Changing a minibinder against a DUF1854 protein

The target is a DUF1854 domain-containing protein from a Poribacteria bacterium.

Target sequence: MMKTEEVRLLDPKKVKLFRNEFNELSLEYEGRRYDNISVLKAFPLSASTCYIALIDEDDKEIGMIEEIHLMSDKSRRVLEEELSKRYVIPKIIRVLEVDEIFGMPIWRVVTDRGERTIELKSRHDAKLLPSGRVIIRDMDGNRYEIPNFWEMDPRSRGLIETEL

Starting binder sequence: MSKDIEELEKLSEEADERIIFEPPSGDSGASEEDKEEFKKALKKIMKKLKKLKKKIKNKILKTMVQFVLIRLDNISKNL

All structures here are computed, and effects on binding are inferred from those models rather than measured.

The first candidate makes two changes to the binder, E22D+K59F, and predicted binding moves upward. In helix 3, K59 only grazes target E61, whereas F59 rests against target M2. Loop residue E22 has a marginal contact with target R137, and D22 holds none steadily. The new hydrophobic contact may be what helps, but the changes arrive together. Both are kept, and this design becomes the incumbent.

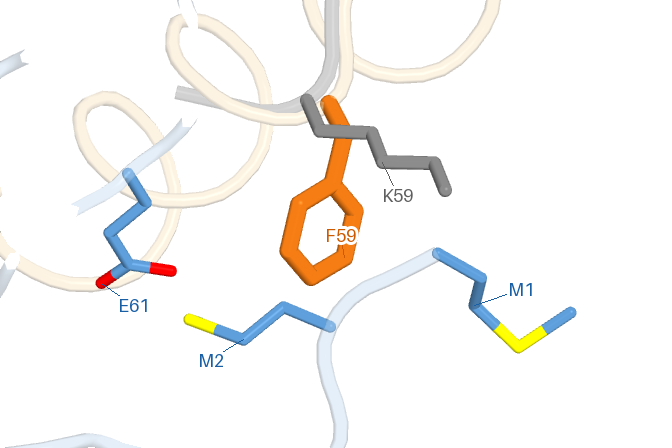
K59F near target M1, M2 and E61, with the old binder laid onto the new pose; the old side chain is gray, the new one orange and target residues blue. Dashes in these pictures mark polar contacts in a single prediction; only those that persist from model to model count as bonds in the text.

Under D16W+V68M, predicted binding is far worse, and the model cannot place the binder with confidence. In the incumbent, D16 on helix 1 hydrogen-bonds to target S46 and to the backbone of target L45 and S46, while V68 on helix 3 meets target A42 and F43. Tryptophan cannot reproduce a carboxylate's bonds to that loop, a plausible cause, though M68 may contribute.

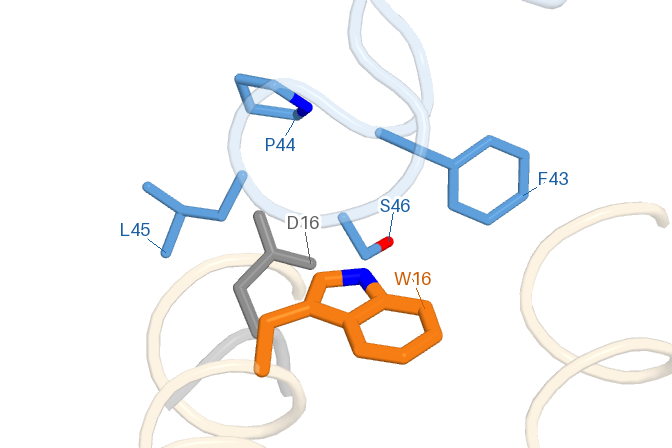
D16W beside target F43, P44, L45 and S46.

Introduce L61F and predicted binding declines. L61, in helix 3, just brushes target L40, and the larger ring finds no steady partner. Binder contacts with target D59 and A42 also drop out, so the ring may disturb how the binder sits.

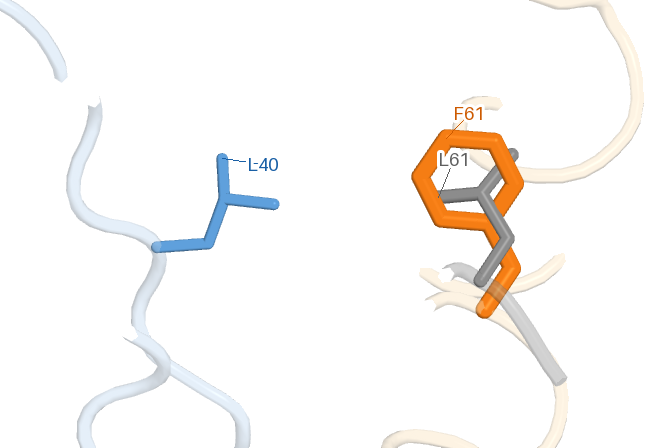
L61F near target L40.

With E9W in place, the target is predicted to be engaged less well than by the incumbent. E9, in helix 1, forms a salt bridge with target R86 and a hydrogen bond to target Y87. W9 lies against both, reaches target L40 and bonds to the target's K41 backbone, while binder E6 takes up a bridge to R86. The added surface apparently does not replace the original polar pairing.

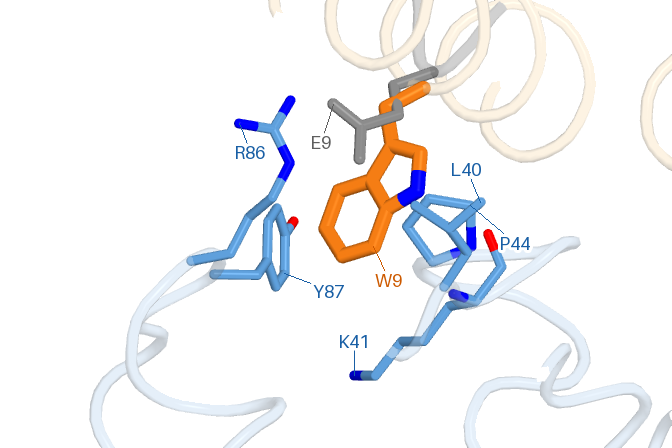
E9W among target L40, K41, P44, R86 and Y87.

E9A+I20L pushes predicted binding downward. Alanine gives up the bonds to target R86 and Y87. Further along helix 1, I20 lies across target L45, S46, K127 and L129; leucine keeps K127 and picks up target I135 but leaves the rest. Either loss could account for the result.

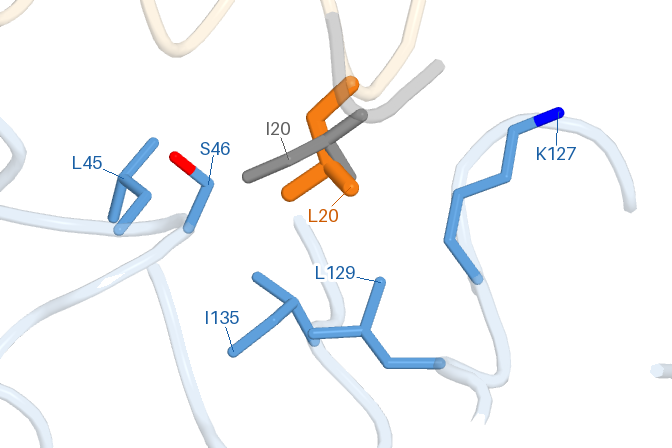
I20L with target L45, S46, K127, L129 and I135.

Under E17A+F59W, modelled binding is worse. W59 leaves target M2, spreads over target E5, E6, V7 and E61, and makes a backbone hydrogen bond to E61. Meanwhile, alanine removes the salt bridges from E17 on helix 1 to target R137 and R143. Binder D22 now pairs with R137, but the lost bridges may still outweigh whatever tryptophan offers.

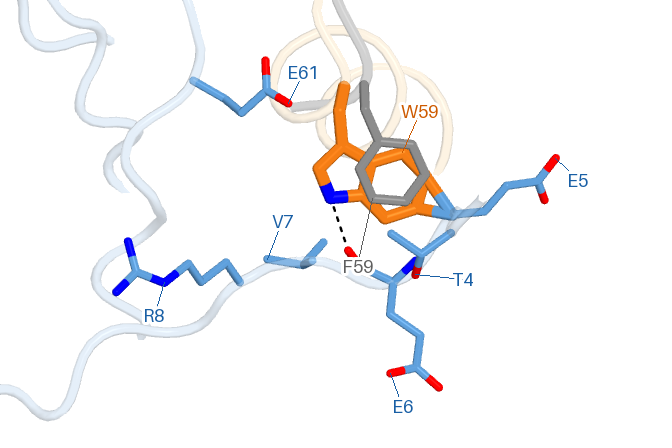
F59W beside target residues T4 to R8 and E61, with the old binder laid onto the new pose.

Introduce I19K+M64F and predicted binding falls sharply, with no trustworthy placement of the binder. I19, in helix 1, only skims target F43 and S46. Binder M64, in helix 3, nestles among target L40, K41, A42, A53 and the target's own M64. A rigid ring may not fit where methionine can bend, although the new charge at position 19 could also be responsible.

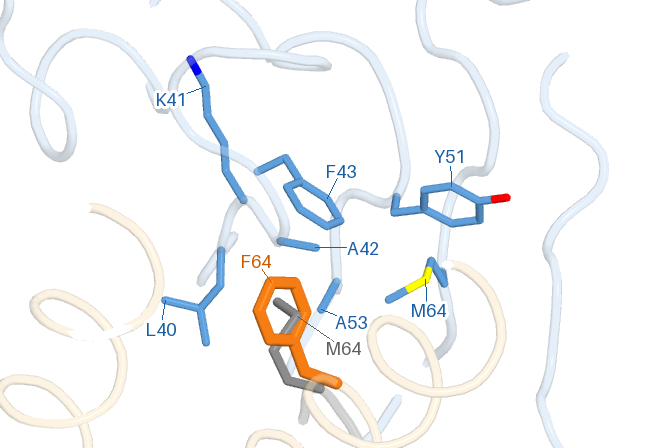
M64F among target L40, A42, Y51, A53 and M64, with the variant laid onto the earlier design's pose.

With I20T+Q66M, the modelled hold on the target is weaker than the incumbent's. The smaller, more polar T20 reaches only target I135, abandoning the patch that isoleucine covers. In helix 3, Q66 grazes target M2, and M66 has no lasting contact. As with leucine, position 20 loses touch with target L45 and L129, which suggests that isoleucine's shape matters.

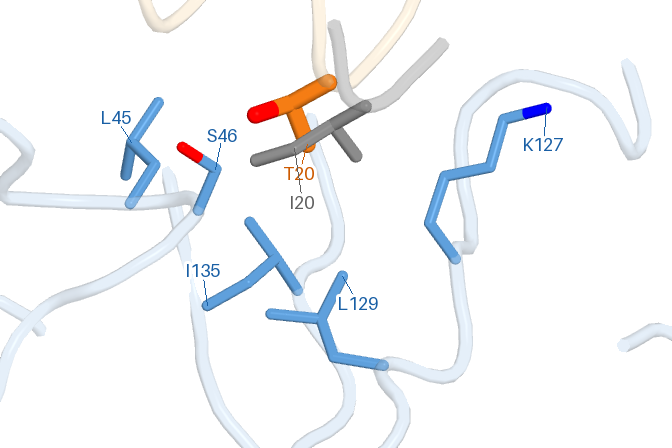
I20T with target L45, S46, K127, L129 and I135.

L61I nudges nothing into close contact at its own position, and it lowers predicted binding. Like leucine, I61 brushes target L40, and it now skims target I55 as well. Contacts elsewhere shift both ways and do not explain the decline.

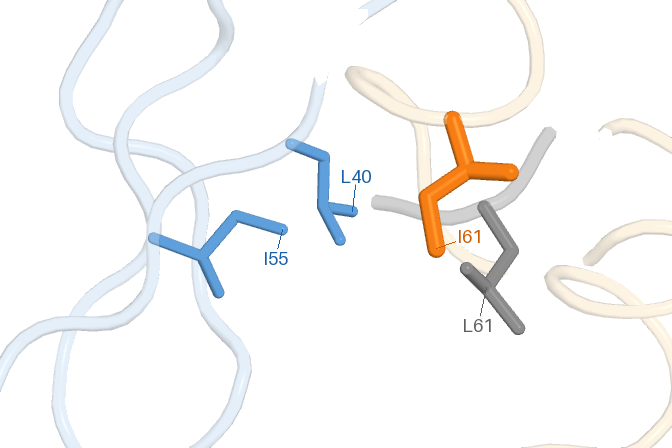
L61I near target L40 and I55.

Under E17Q+F67H, predicted binding is worse. Neutral Q17 makes a hydrogen bond to target R137 in place of the salt bridges to R137 and R143. In helix 3, F67 touches target V7 and M64, while H67 trades V7 for target Y51. Lost charge pairing and a more polar ring in a hydrophobic spot are both possible costs.

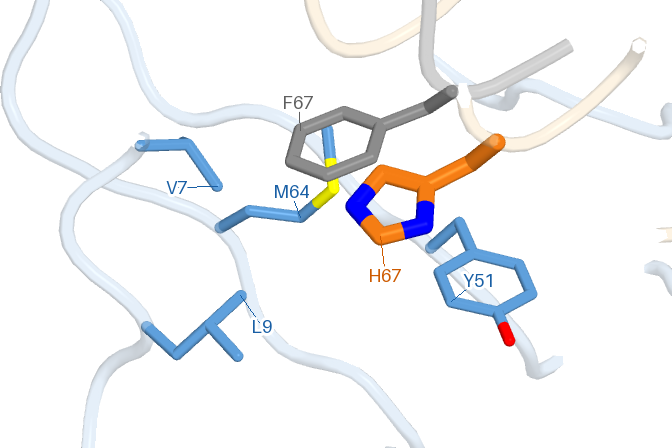
F67H among target V7, L9, Y51 and M64.

Introduce F67L and what you get is an improvement in predicted binding. Leucine lets go of target V7, keeps target M64 and adds target F43 and Y51. Histidine also reaches Y51, so that contact alone is probably not the explanation; a compact, nonpolar side chain seems to suit the space beside these aromatic rings. This candidate becomes the incumbent.

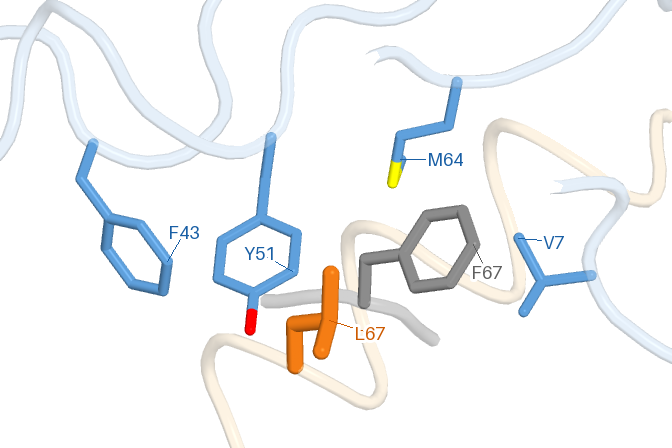
F67L among target V7, F43, Y51 and M64.

With I60N+M64L in place, predicted engagement is far poorer than the incumbent's. I60, early in helix 3, lies against target A53, E61 and G63, and asparagine retains only E61. Binder M64 meets target L40, A42 and A53, and leucine retains only L40. Both thus withdraw from A53, probably leaving this hydrophobic surface poorly covered, though their shares cannot be separated.

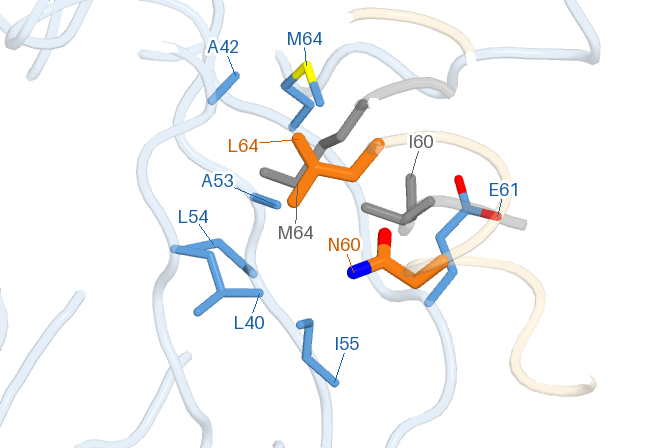
I60N+M64L with target L40, A42, A53, I55, E61 and M64.

D16E+F59E drives predicted binding steeply downward. E16 preserves aspartate's contacts with target F43, L45 and S46, hydrogen bonds included. F59, which in this incumbent lies along target E5, E6 and V7, gives way to a glutamate that hardly reaches target E61. Lost packing and repulsion from an acidic patch are likely causes, but strain from the longer E16 cannot be excluded.

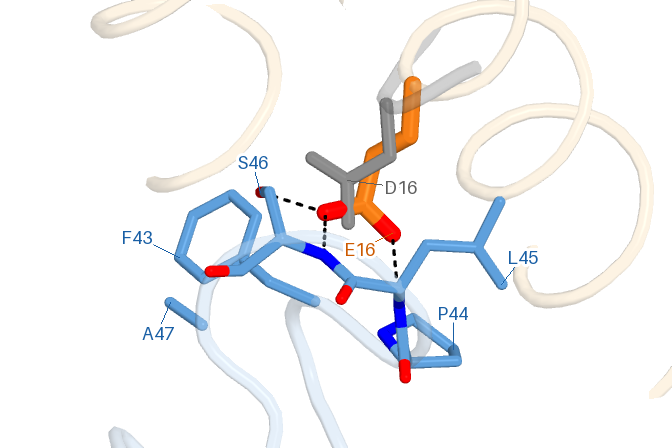
D16E beside the target loop from F43 to A47.

Under Q66F+V68I, predicted binding is better. Position 66 has no steady target contact before or after, and I68 sits against target F43 just as valine does. Elsewhere, binder I19 gains contact with F43, and binder M64 with target M64. The pair may subtly improve how the helices settle, but the direct contacts do not explain the gain. Both changes pass into the new incumbent.

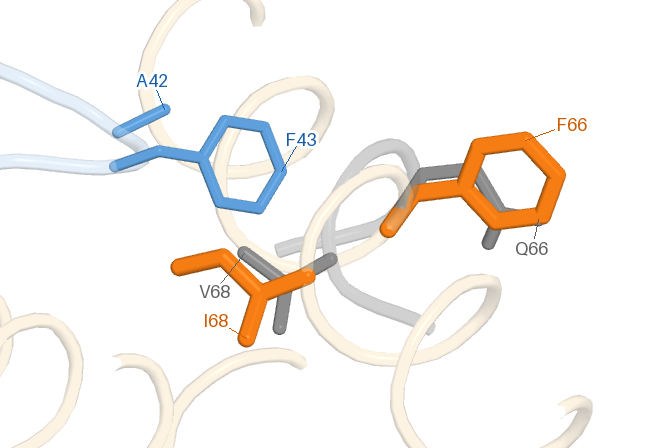
V68I and Q66F, with target A42 and F43.

Introduce E17N and the prediction is a large decline in binding. The shorter, neutral side chain offers a hydrogen bond to target R143 where glutamate bridges both R137 and R143. Binder contacts with target L40, F43 and P44 slip too. This change stands alone, and it agrees with the alanine and glutamine candidates in suggesting that these arginines need a negative charge within reach.

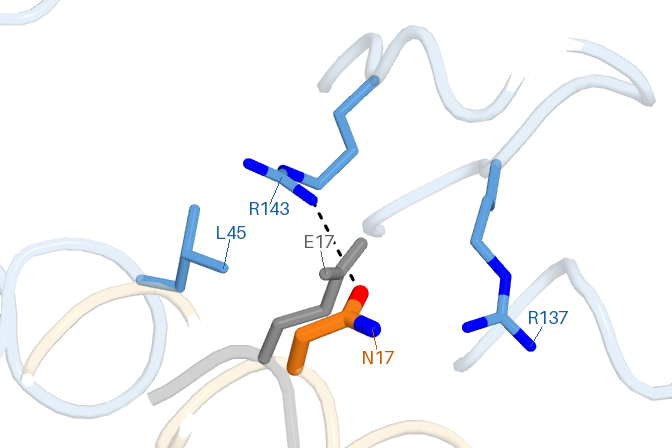
E17N with target L45, R137 and R143.

With M64Y+R71A, the target is predicted to be engaged far less well than by the incumbent. Y64 hydrogen-bonds to the backbone of target K41 and A42 but loses target A53 and M64. In helix 3, A71 still touches target F43 but lacks arginine's hydrogen bond to target S46. Tyrosine's new bonds apparently cannot offset these combined losses.

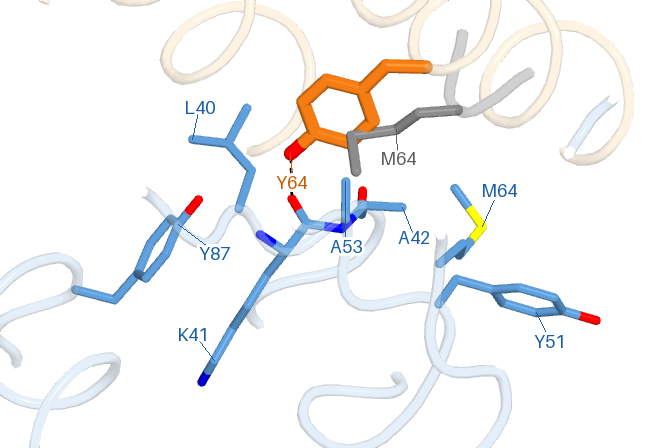
M64Y among target L40, K41, A42, Y51, A53, M64 and Y87.

The best design overall carries E22D+K59F+Q66F+F67L+V68I. Its modelled interface is confident, and its predicted binding is far better than that of the starting binder.

Final binder sequence: MSKDIEELEKLSEEADERIIFDPPSGDSGASEEDKEEFKKALKKIMKKLKKLKKKIKNFILKTMVFLILIRLDNISKNL

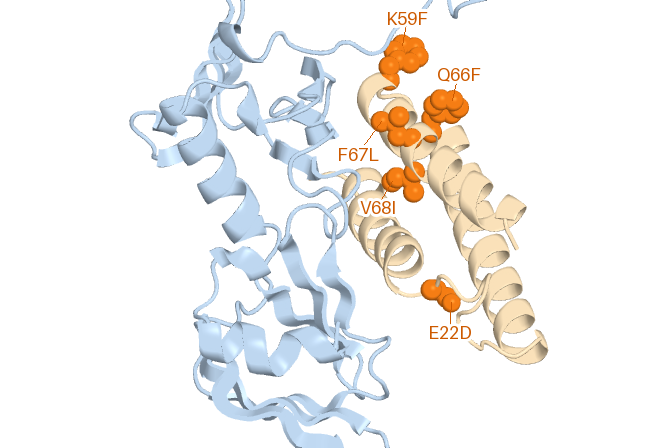
The final complex, with the target pale blue, the binder pale orange and side chains that differ from the start as orange spheres.

The predictions favor a binder with precise polar contacts on helix 1 and fitted hydrophobic ones on helix 3. Helix 1 should offer glutamate at 9 for target R86, glutamate at 17 for target R137 and R143, and aspartate at 16 for the target's L45 and S46 loop. Beside these, binder I20 and F21 cover the patch around target L129 and I135.

On helix 3, the models favor F59 near target E5 and E61, I60 and flexible M64 over target A53, leucine at 61, and leucine rather than phenylalanine at 67 against target F43, Y51 and M64. Binder I68 and R71 also flank F43, with R71 bonding to target S46. The cases for E9, E17, L61 and L67 rest on single changes; the others come from paired changes or contacts alone.

The predictions argue against neutralizing binder positions 9 or 17 and, less certainly, against bulk at 16, an acid at 59, polar residues at 20 or 60, and aromatic rings at 64. Extra contacts from a larger side chain are no assurance of better predicted binding.